User: How does this starting antibody Fv sit on its target, the pyrimidine/purine nucleoside phosphorylase from Burkholderia lata?

Target: MTSATQFDNVSVVKRANVYFDGKCVSHTVLFPDGTRKTLGVILPCALNFGTDAPELMEVQAGKCRVKLDGSSEWQTYGAGESFSVPGKSRFDIEVLETLDYVCSYL

Starting design: VH: EVQLVQSGAEVKKPGESLKISCKGSGYTFTSYYIGWVRQMPGKGLEWMGDIDPEDSETYYSEKFKVQVTISADKSISTAYLQWSSLKASDTAMYYCARFKGINYFHFDYWGQGTLVTVSS VL: DIVMTQTPLSLSVTPGQPASISCRSSQSIVTLLRGAELHWYLQKPGQSPQLLIYEEWMRYEGVPDRFSGSGSGTDFTLKISRVEAEDVGVYYCMQSYLALFTFGQGTKVEIK

Reply: With each chain numbered sequentially, light-chain L32 in CDR-L1 nestles among target F49, M57, F91, Y101 and C103. CDR-L2 reaches target R15 and R36, CDR-L3 follows target G50 to D52, and CDR-H3 meets target R36, D52 and Y105. All structures and binding effects here are computed, and would need experiments to confirm them.

User: What does light-chain R34T do?

Reply: The predicted effect is positive, making this the incumbent, the best design so far. In CDR-L1, arginine forms a salt bridge with target D52 and a hydrogen bond to Y105, but lies near the target's positive R36. Threonine instead rests against R36, so relief of repulsion may outweigh the lost bridge.

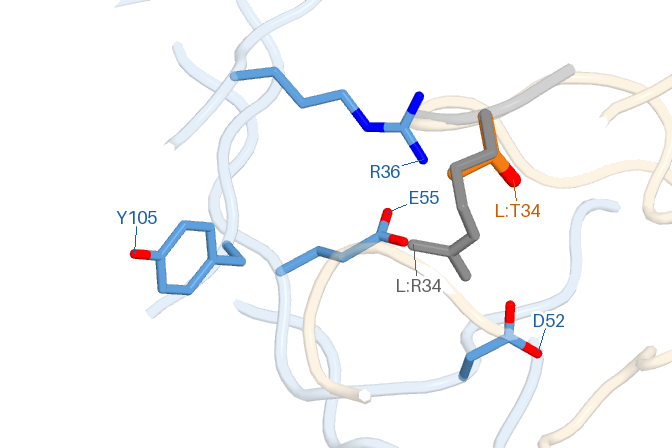
Light-chain R34T, with the old side chain gray, the new one orange, and target R36, D52, E55 and Y105 blue. Throughout, dashed lines are the polar contacts of just the one model drawn; the discussion ignores those that don't recur across predictions.

User: And heavy-chain F105N with light-chain W57D?

Reply: Predicted binding is about the same, so the incumbent stays. Asparagine hydrogen-bonds to target D52 where phenylalanine packed, and aspartate trades tryptophan's contacts with target V13 and R15 for a salt bridge to R15. Polar gains may offset lost packing.

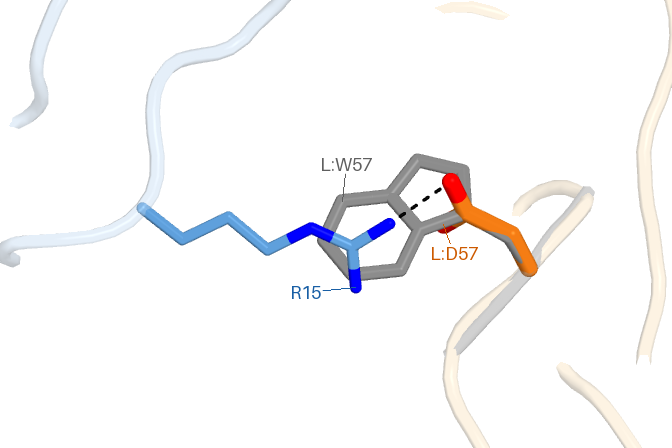
Light-chain W57D beside target R15, with the old binder laid onto the new pose.

User: What about heavy-chain F105Y?

Reply: It is predicted to bind more weakly and is dropped. Either CDR-H3 ring touches target D52. Elsewhere, light-chain L32 gains contact with target Y105, while heavy-chain Y59 loses target K88 and light-chain V30 loses target Y19. The hydroxyl may shift the overall fit.

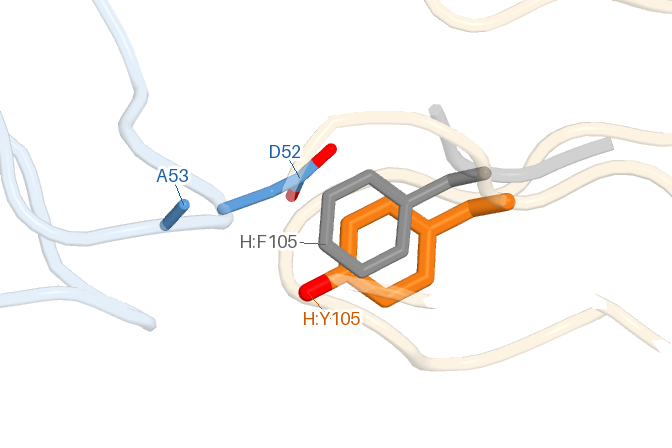
Heavy-chain F105Y with target D52 and A53.

User: How do heavy-chain Y59W and I102Y fare together?

Reply: The predicted effect is neutral, and neither is kept. Tryptophan in CDR-H2 lies against target K88, as tyrosine does. At 102, isoleucine's packing against target Y105 gives way to glancing contacts, so the extra bulk appears to add little.

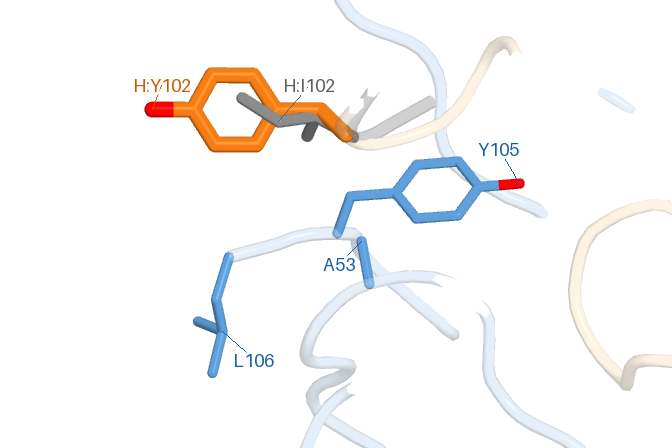
Heavy-chain I102Y near target A53, Y105 and L106.

User: What follows from light-chain L33A?

Reply: This design is predicted to bind more tightly and becomes the incumbent. Leucine touches target K37, E55, C103, S104 and Y105, while alanine keeps only E55 and Y105. Lost contacts do not explain a gain, though leucine may be crowded here.

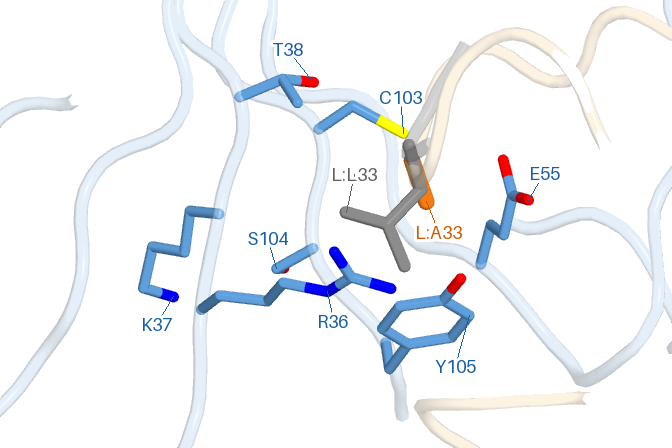
Light-chain L33A among target K37, E55, C103, S104 and Y105.

User: And the step combining light-chain T34G and A99G?

Reply: The predicted effect is strongly positive, and both carry forward. The incumbent's T34 hydrogen-bonds to target Y105, and glycine does so through its backbone. In CDR-L3, G99 retains alanine's backbone bond to target D52 but loses contact with K88. Light-chain A33 also gains a backbone bond to target E55. Glycine may let the loops settle more comfortably, but neither mutation can be credited alone.

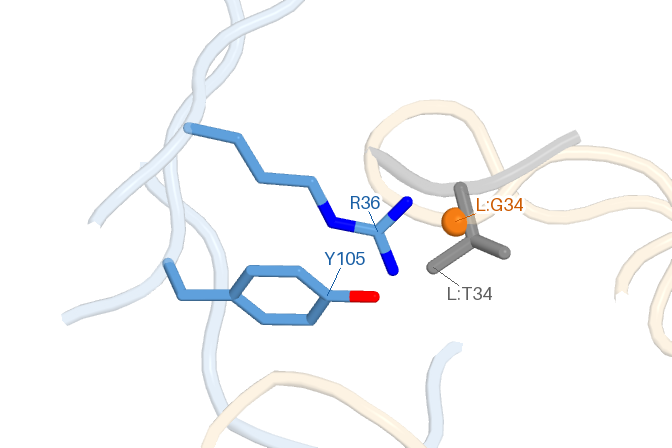
Light-chain T34G beside target R36 and Y105.

User: What happens with light-chain E55D?

Reply: It is predicted to bind far more weakly, so glutamate stays. Both acids form a salt bridge from CDR-L2 to target R36. Aspartate's shorter reach may pull the binder out of place, since light-chain V30 loses target F20 and light-chain L98 loses target G50.

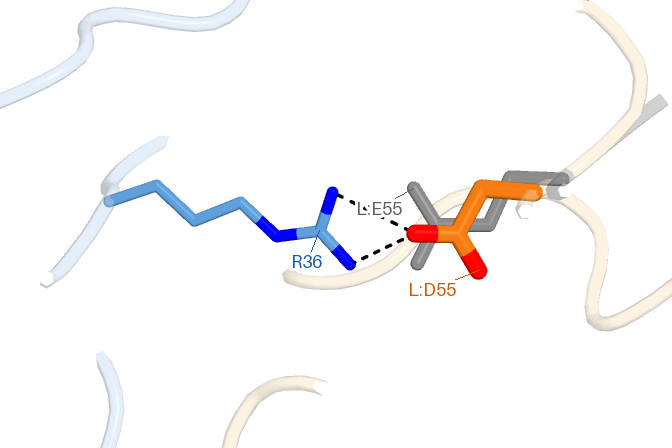
Light-chain E55D with target R36.

User: And heavy-chain Y104E?

Reply: The predicted effect is strongly negative, and the incumbent stands. This CDR-H3 tyrosine lies against target R36. Glutamate might seem a natural partner for arginine, but the variant cannot be placed reliably, so lost aromatic packing is only a possible cause.

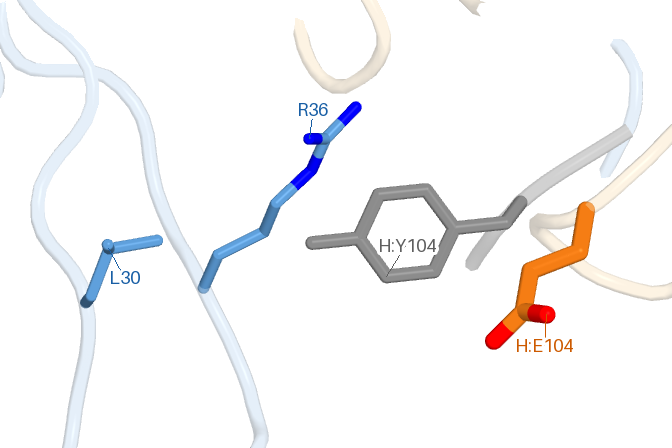
Heavy-chain Y104E near target L30 and R36.

User: What does heavy-chain N103Y do?

Reply: Predicted binding hardly changes, and asparagine remains. Both residues bond to target R36 through their backbone and touch target Y105, with tyrosine also reaching T35. The backbone may matter more than the side chain here.

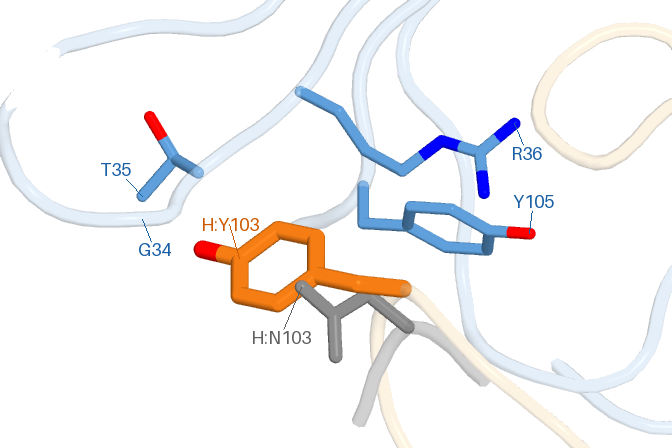
Heavy-chain N103Y with target G34, T35, R36 and Y105.

User: How about light-chain Y97F?

Reply: Much weaker binding is predicted, so it is set aside. The CDR-L3 ring still touches target G50 and now meets R90, but cannot hydrogen-bond to the G50 backbone without its hydroxyl. That bond probably helps anchor the loop.

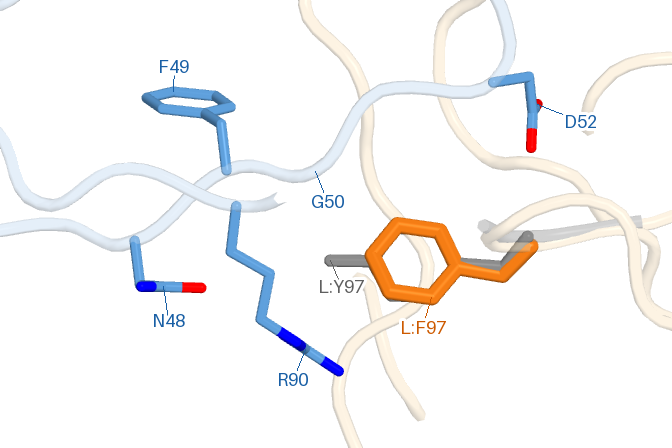
Light-chain Y97F among target N48, F49, G50, D52 and R90.

User: What comes of light-chain G34R?

Reply: The predicted effect is sharply negative, and glycine stays. Glycine's backbone bonds to target Y105, whereas arginine yields no dependable structure to compare. Bulk and positive charge near target R36 are plausible causes, consistent with the first step.

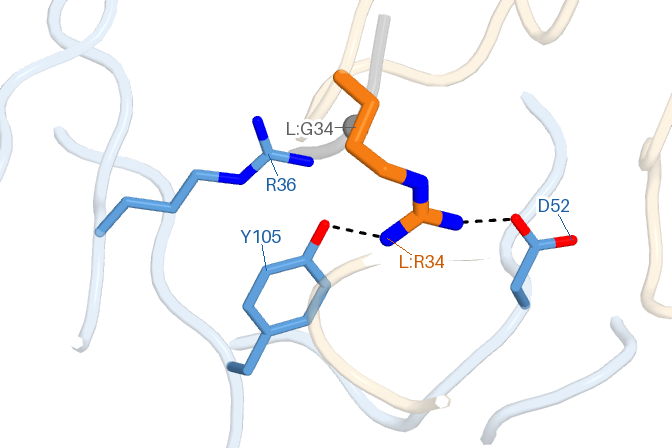
Light-chain G34R near target R36, D52 and Y105.

User: And light-chain V30I?

Reply: It is predicted to bind about as tightly, leaving the incumbent in place. Both residues contact target Y19, F20 and F49 and bond backbone to backbone with target G50. This aromatic patch seems to accept the extra carbon without rewarding it.

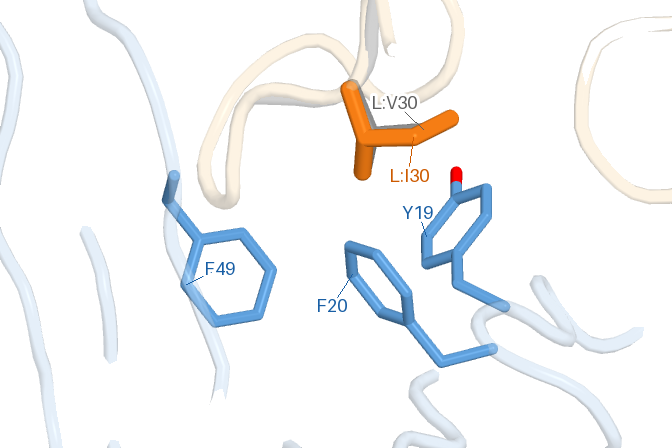
Light-chain V30I beside target Y19, F20 and F49.

User: What about light-chain L32I?

Reply: This variant is predicted to bind far more weakly and is discarded. Isoleucine keeps leucine's hydrophobic partners and backbone bond to target T38, so local contacts do not explain the drop. Branching nearer the backbone may disturb the wider fit, as heavy-chain N103 and F105 both lose target Y105.

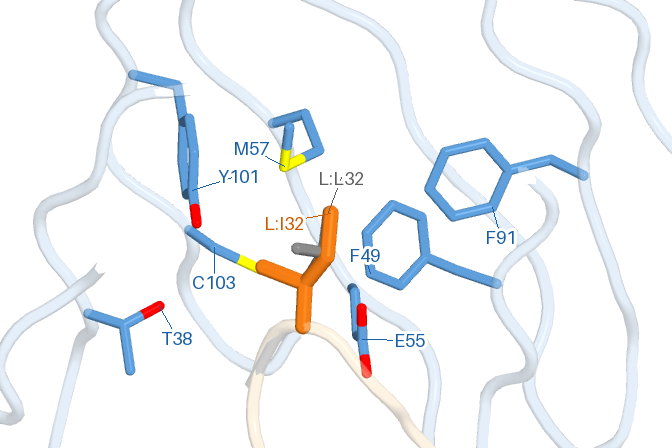
Light-chain L32I among target T38, F49, M57, F91, Y101 and C103.

User: And heavy-chain F105Y with light-chain W57S?

Reply: Their predicted effect is strongly negative, so neither is adopted. In the incumbent, phenylalanine contacts target D52, A53 and Y105, and tryptophan covers target V13 and R15. The variant has no trustworthy pose. F105Y is unfavorable alone in an earlier step, and losing tryptophan may compound that.

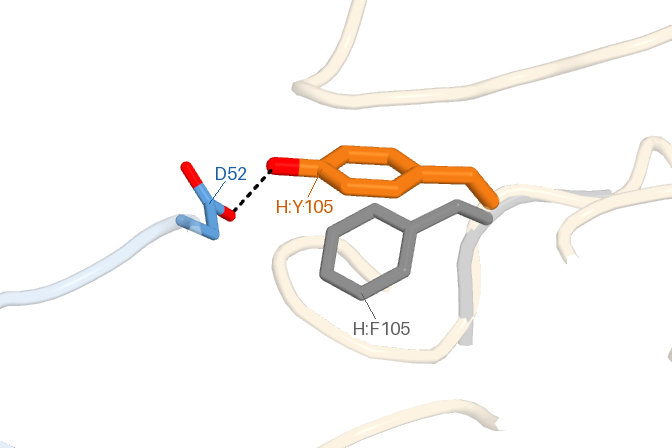
Heavy-chain F105Y beside target D52, with the old binder laid onto the new pose.

User: Which design comes out best?

Reply: The incumbent, carrying light-chain L33A, R34G and A99G, is predicted to bind far more tightly than the start, with a confidently modelled interface.

Final design: VH: EVQLVQSGAEVKKPGESLKISCKGSGYTFTSYYIGWVRQMPGKGLEWMGDIDPEDSETYYSEKFKVQVTISADKSISTAYLQWSSLKASDTAMYYCARFKGINYFHFDYWGQGTLVTVSS VL: DIVMTQTPLSLSVTPGQPASISCRSSQSIVTLAGGAELHWYLQKPGQSPQLLIYEEWMRYEGVPDRFSGSGSGTDFTLKISRVEAEDVGVYYCMQSYLGLFTFGQGTKVEIK

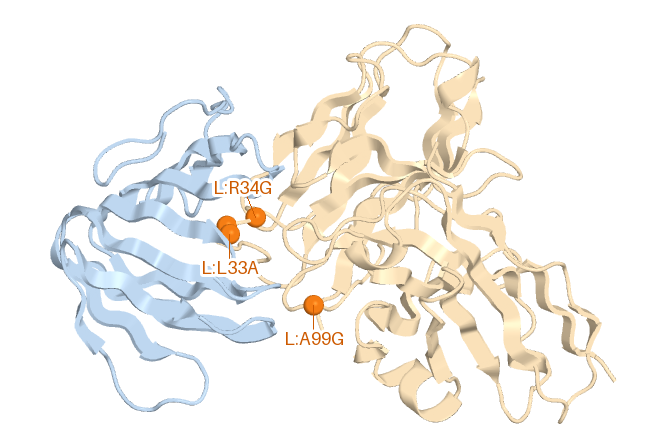
The final complex, with the target pale blue, the binder pale orange and the side chains that differ from the start as orange spheres.

User: What does this target want from a binder?

Reply: On the light chain, the predictions favor leucine at 32 in the hydrophobic pocket, followed by small residues at 33 and 34 whose backbones bond to target E55 and Y105. Glycines at 34 and 99 are supported as a pair. Valine or isoleucine suits position 30, glutamate at 55 reaches target R36, and tyrosine at 97 supplies a hydroxyl for target G50.

On the heavy chain, they favor Y104 against target R36 and F105 against target D52, while 59, 102 and 103 appear more tolerant.

They disfavor arginine at light-chain 34, glutamate at heavy-chain 104, and several seemingly conservative mutations: light-chain L32I, E55D and Y97F, and heavy-chain F105Y. At those positions, branching, reach or a single hydroxyl appears to decide the fit.